The target is the tRNA-binding domain of methionine–tRNA ligase from Thermococcus kodakarensis.

Target sequence: EFAKLDLRVGKIIEVNDHPNADRLYVVKVDLGDEVRQLVAGLKKYYKPEELLGHYVVIIANLEPKKLRGVESQGMLLAADDGERVALLMPDKEVKLGARIR

Starting minibinder sequence: MTMKEKYLKIGRENVEKERAKLMAVVKDRRDRRLVHRELDALMAEYAAKVDAIARASDGESEAVYEKYERVFDEFFDKLDAIEDKYKRRARANQ

Folding the sequences together gives this model.
Amino acid sequence: EFAKLDLRVGKIIEVNDHPNADRLYVVKVDLGDEVRQLVAGLKKYYKPEELLGHYVVIIANLEPKKLRGVESQGMLLAADDGERVALLMPDKEVKLGARIR
Amino acid sequence: MTMKEKYLKIGRENVEKERAKLMAVVKDRRDRRLVHRELDALMAEYAAKVDAIARASDGESEAVYEKYERVFDEFFDKLDAIEDKYKRRARANQ
């Protein structure tokens, strides 16, 4: 199951409030060769300035899905321990679009 | 603004955006009437559910917020279904 996921390193380059949801952001993620739009439930845990420029890991091979009228072209990965939500990212800088193995 | 007022407002805004979108592409006279009827019915159903939450709730706790959120998600699913239905019918009428 995990081997079927296409996981890539990206960087958040744009953060906007979701027009129809109080607790969602709409973000643009640069994967190097393309930019993806994702909808993410991070508003309780991150301010926009903490997200801009943040490296992330995304699932890049999900079918696009509309979330309250806004298309999401993947999913950001985050650790959730019940109190905190923290984005996954590489511990060292790598090229955008780098594959997770 | 109360949660009830907020959810009614954003519901109406999205219904009217959808109405405008569909009127731009649906040209069949009968289908245009059905779009209006179905959108009006959806808004009425949604408004009734939002009102019921407000009447049954004591304040605006996180639990109450979650009830509104679930009703709004169902509303959006139905709104999307109406859009898909009539866009498909408009293509078939070409």

All structures and outcomes here are computed predictions, not measurements.

If the binder undergoes Tyr7His and Ala44Glu, its complex with the target is predicted to form slightly less readily. Tyr7, on helix 1, only grazes the target's Asp22, and histidine makes no lasting contact. Position 44, on helix 2, stays out of the interface. Elsewhere the binder gains contacts with the target's Asp22 and Arg23, but its Ile10 and Phe72 stop resting against the target's Asn20, which may outweigh those gains. The starting sequence remains the working design.

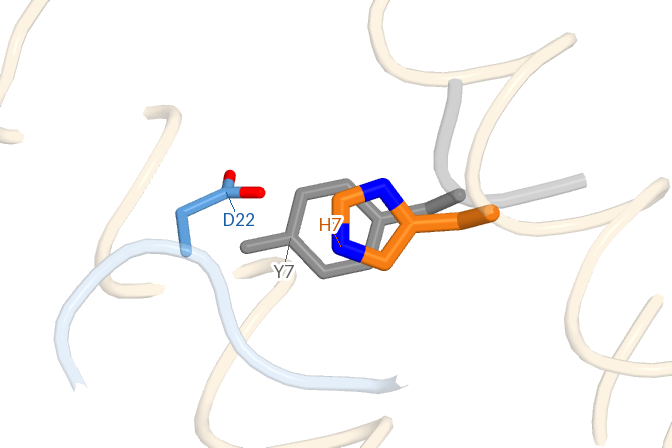
Tyr7His is shown with the target's Asp22, with the old side chain in gray, the new one in orange and the target residue in blue. These views use one predicted model apiece and draw its polar contacts as dashes; the text counts only contacts that most of the models share.

Under Glu62Tyr and Glu69Tyr, predicted affinity goes down sharply. These helix 3 glutamates form salt bridges with the target's Arg23 and Arg68, respectively, both in loops. Neutral tyrosines cannot replace that charge pairing, which is the likely problem, although the new complex is too uncertain to assign contacts. Neither substitution is kept.

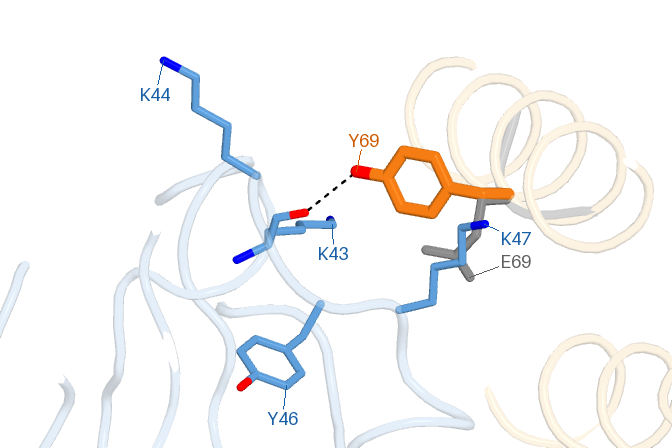
Glu69Tyr is shown with the target's Lys43, Lys44, Tyr46 and Lys47, with the old binder laid onto the new pose.

Following Tyr65Gln and Glu69Lys, the binder is expected to bind far less tightly. In the working design, Tyr65 on helix 3 lies against the target's Arg23, and Glu69 pairs with the target's Arg68. Glutamine removes the aromatic ring, while lysine puts a positive charge where an arginine would probably repel it. The binder can no longer be placed reliably, and the pair is dropped without either effect being isolated.

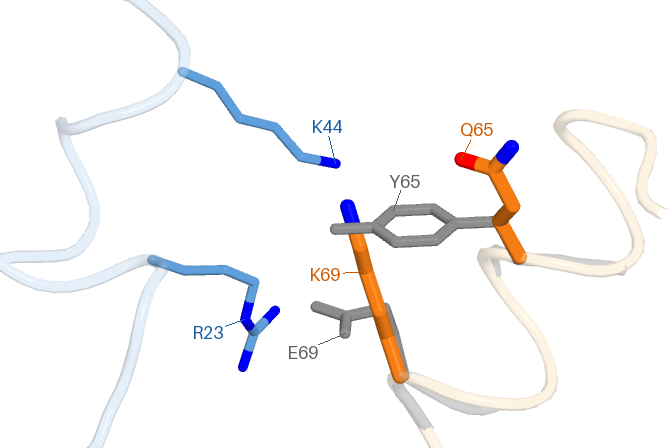
Glu69Lys and Tyr65Gln are shown with the target's Arg23 and Lys44, with the old binder superimposed on the new pose.

Given Tyr7His and Asn14Thr, the variant is expected to fall far short of the working design. Tyr7 is marginal to the interface, but Asn14, also on helix 1, hydrogen bonds to the target's Asn20. Threonine has a shorter reach and a branched side chain that suits helices poorly. Since the earlier design containing Tyr7His suffers only slightly, suspicion falls on Asn14Thr, though there is no dependable structure to confirm it.

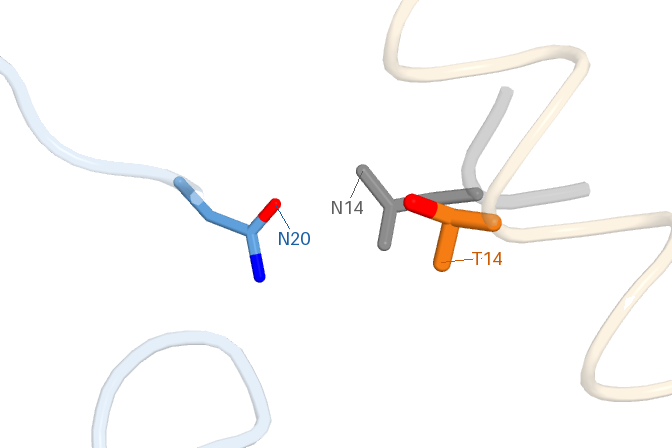
Asn14Thr is shown with the target's Asn20.

If Tyr65Glu is tested alone, the prediction is that it comes out behind the working design. The glutamate replaces ring packing against the target's Arg23 with a salt bridge, but the binder's Glu62 loses its own bridge to that arginine. The new acid also sits close to the target's negatively charged Asp22. The design apparently trades one bridge for another and takes on repulsion as well.

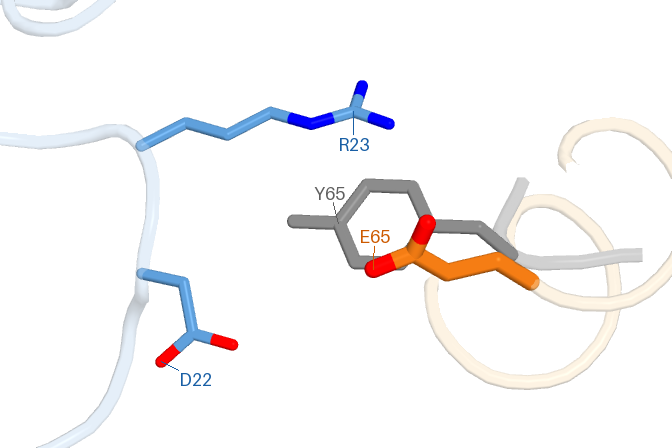
Tyr65Glu is shown with the target's Asp22 and Arg23.

For Phe72Asp, predicted binding is about unchanged. Phe72, on helix 3, rests against the target's Asn20 and Arg68. Aspartate gives up the asparagine contact but still lies along the arginine and adds a salt bridge to it. Other contacts appear too, including a bridge from the binder's Glu62 to the target's Lys44. Gains and losses seem to balance, suggesting that the ring is dispensable, but the working design stays as it is.

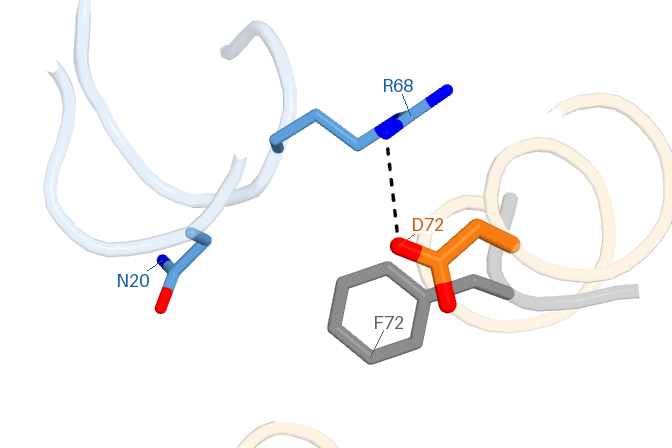
Phe72Asp is shown with the target's Asn20 and Arg68.

If the binder undergoes Tyr65Asp and Asp73Tyr, the complex is predicted to form far less readily. This exchange along helix 3 removes both the ring beside the target's Arg23 and an acid that pairs with the target's Arg68. No trustworthy binding arrangement emerges, and the pair is set aside. The binder's net charge is unchanged, so the placement of its charges and rings appears to be what matters.

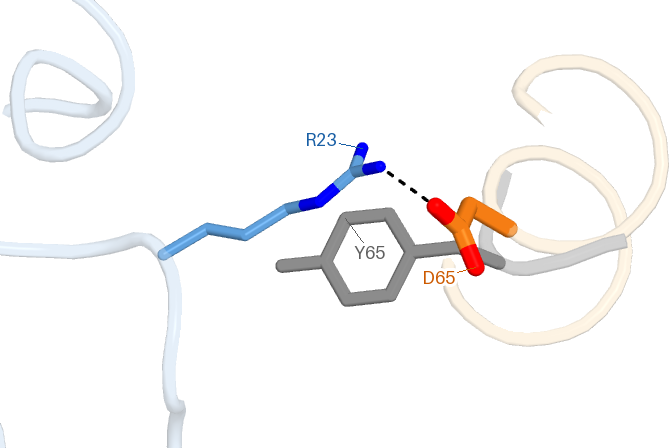
Tyr65Asp is shown with the target's Arg23, with the old binder overlaid on the new pose.

Under Lys21Glu and Leu79Gln, predicted affinity goes up slightly. Lys21, on helix 1, has no stable partner on the target, whereas glutamate forms a salt bridge with Lys66 on a target strand. Position 79, on helix 3, makes no lasting contact either way. The binder also gains a hydrogen bond from Tyr65 to the target's Asp22 and a bridge from Glu66 to the target's Arg23. The charge reversal is a plausible cause, but it is not tested alone. Both substitutions enter the working design.

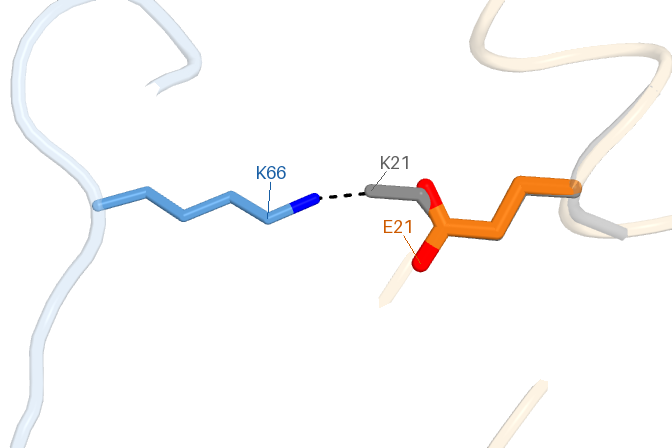
Lys21Glu is shown with the target's Lys66, with the old binder laid onto the new pose.

Following Asp80Asn and Asn93Gln, both on helix 3, the binder is expected to bind about as tightly as the working design. Asp80 only brushes the target's Lys66, while asparagine hydrogen bonds to its backbone. Position 93 has no steady partner before or after. The binder's Glu18 and Glu83 also gain contacts with that lysine, but Lys6, Ile10 and Glu62 lose theirs with the target's Asp22, Asn20 and Arg23, respectively. These shifts may cancel, and the pair is not adopted.

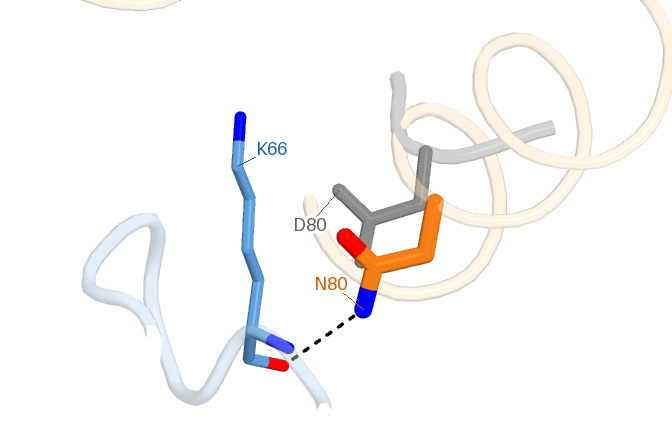
Asp80Asn is shown with the target's Lys66.

Given Asn14Tyr and Glu62Tyr, the variant is expected to bind far more weakly than the working design. Bulky rings replace an amide that hydrogen bonds to the target's Asn20 and an acid that pairs with the target's Arg23. Disturbing both helices' hold on this loop may explain the result, but the binder's new position is too doubtful to interpret.

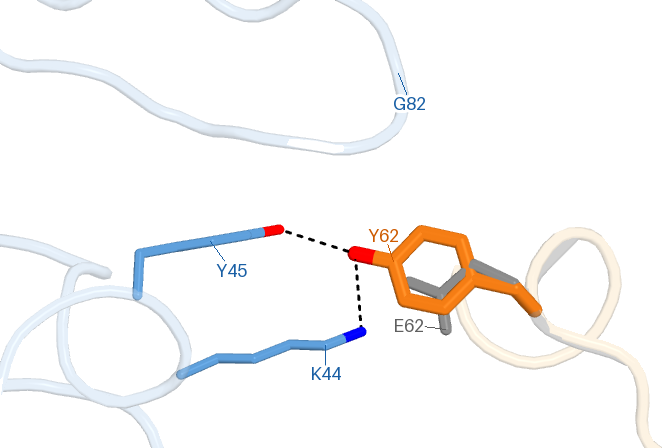
Glu62Tyr is shown with the target's Lys44, Tyr45 and Gly82, with the old binder superimposed on the new pose.

If Phe72Leu and Asn93Arg are tested together, they are predicted to come out ahead of the working design. Leucine keeps the packing against the target's Arg68 and lets go of the target's Asn20, while Arg93 finds no stable partner. The binder's Glu18 gains a salt bridge to the target's Lys66. A smaller, helix-friendly side chain at position 72 may let the binder settle better, although Arg93 could contribute indirectly. Both substitutions are carried forward.

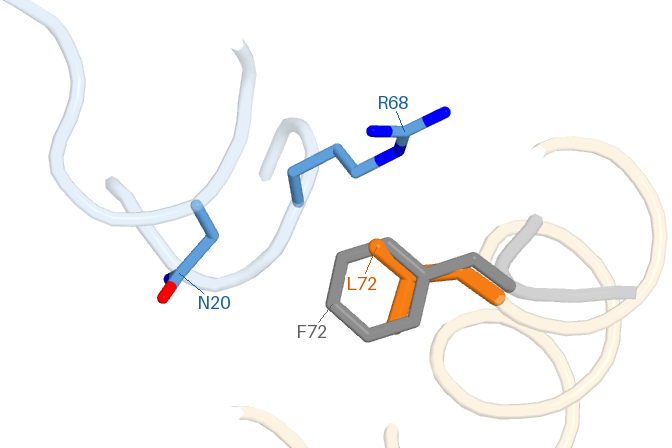
Phe72Leu is shown with the target's Asn20 and Arg68.

For Tyr65Trp with Asp73Trp, predicted binding is weakened. Trp65 does what tyrosine does, hydrogen bonding to the target's Asp22 and lying against its Arg23. Trp73, however, gives up the salt bridge to the target's Arg68 and makes no steady contact in return. The binder's Glu66 also loses its bridge to the target's Arg23. The missing charge pairs are the likeliest cost, and neither tryptophan is kept.

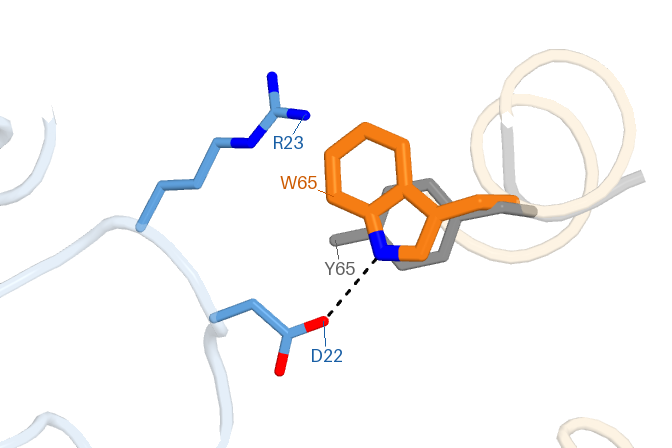
Tyr65Trp is shown with the target's Asp22 and Arg23.

If the binder undergoes Asp80Asn alone, the complex is predicted to form slightly more readily. Unlike aspartate, asparagine can donate a hydrogen bond, and it again turns a glancing contact into a bond with the backbone of the target's Lys66. The binder's Glu83 also settles against that lysine, and this time nothing is lost elsewhere. The different residues now at binder positions 72 and 93 may explain the contrast with the earlier attempt. Asn80 joins the working design.

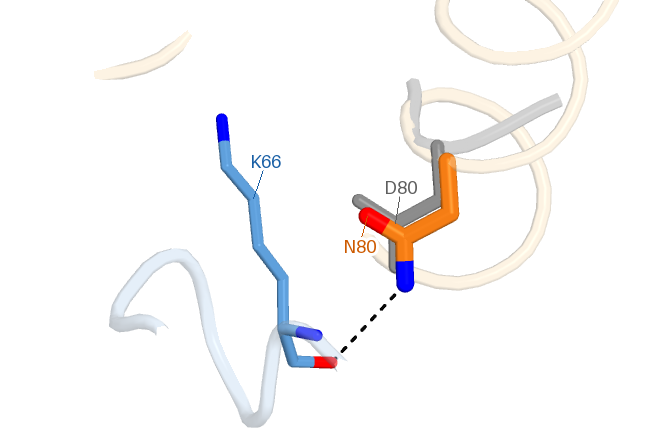
Asp80Asn is shown with the target's Lys66.

Under Glu21Gln and Glu69Tyr, computed affinity goes down steeply. The substitutions remove acids that pair with the target's Lys66 and Arg68, respectively, and the resulting complex cannot be modelled with confidence. Glu69 also lies near the like charge of the target's Asp22, but any relief from that repulsion seems small beside what the pair gives up. The working design keeps both glutamates.

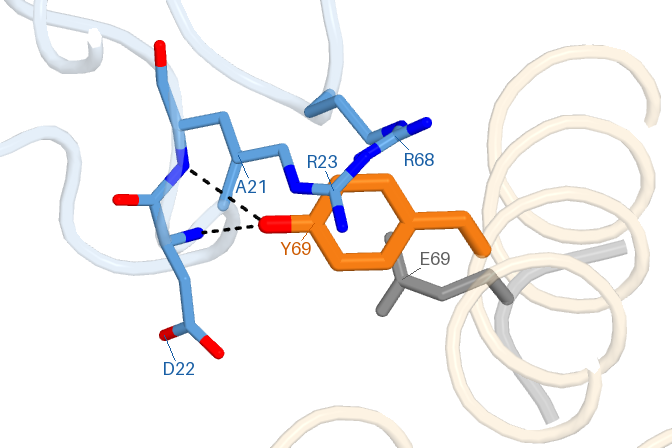
Glu69Tyr is shown with the target's Ala21, Asp22, Arg23 and Arg68.

Following Asp73Ala and Glu83Tyr, the binder is expected to bind far less tightly. Alanine hardly reaches the target's Arg68, where aspartate forms a salt bridge. Farther along helix 3, Tyr83 still rests on the target's Lys66 but cannot pair with its charge. The binder's Glu18 and Glu62 also lose their bridges to the target's Lys66 and Arg23. Packing alone seems a poor substitute for charge pairing here, and the design is set aside.

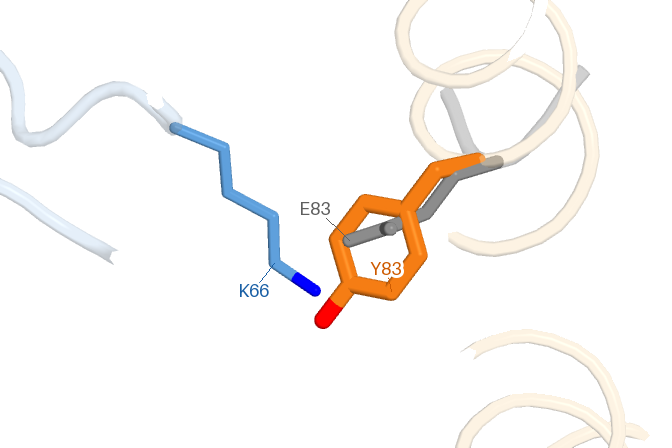
Glu83Tyr is shown with the target's Lys66.

The best design overall carries Lys21Glu, Phe72Leu, Leu79Gln, Asp80Asn and Asn93Arg. Its interface is modelled with confidence, and it is predicted to bind far better than the starting sequence.

Final sequence: MTMKEKYLKIGRENVEKERAELMAVVKDRRDRRLVHRELDALMAEYAAKVDAIARASDGESEAVYEKYERVLDEFFDKQNAIEDKYKRRARARQ

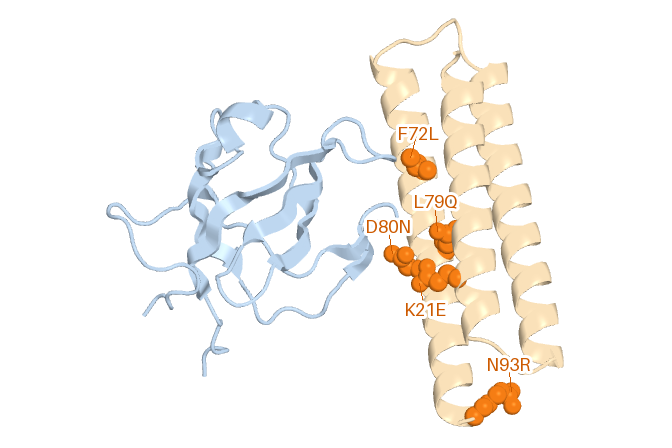
The final complex is shown with the target in pale blue, the binder in pale orange and the side chains that differ from the start as orange spheres.

The predictions favor a binder that presents acids to the target's Arg23, Lys66 and Arg68. In the best design, Glu62 meets the first, Glu18, Glu21 and Glu83 meet the second, and Glu69 and Asp73 meet the third. A neutral amide at binder position 80 can add a modest benefit by reaching the lysine's backbone.

Around the target's Asn20, the favored binder keeps Asn14 for hydrogen bonding and Ile10 and Phe76 for packing, while its Lys6 pairs with the target's Asp22. Binder position 65 suits an aromatic side chain that can donate a hydrogen bond. Position 72 needs no ring: aspartate is tolerated, and leucine appears in the best design.

The predictions argue against an acid at binder position 65, close to the target's Asp22, and against replacing the binder's Asn14. Above all, they disfavor trading the acids at positions 62, 69, 73 and 83 for neutral or positive side chains. Those substitutions are tested only in pairs, so their individual costs are uncertain, but every design containing one is predicted to bind less well.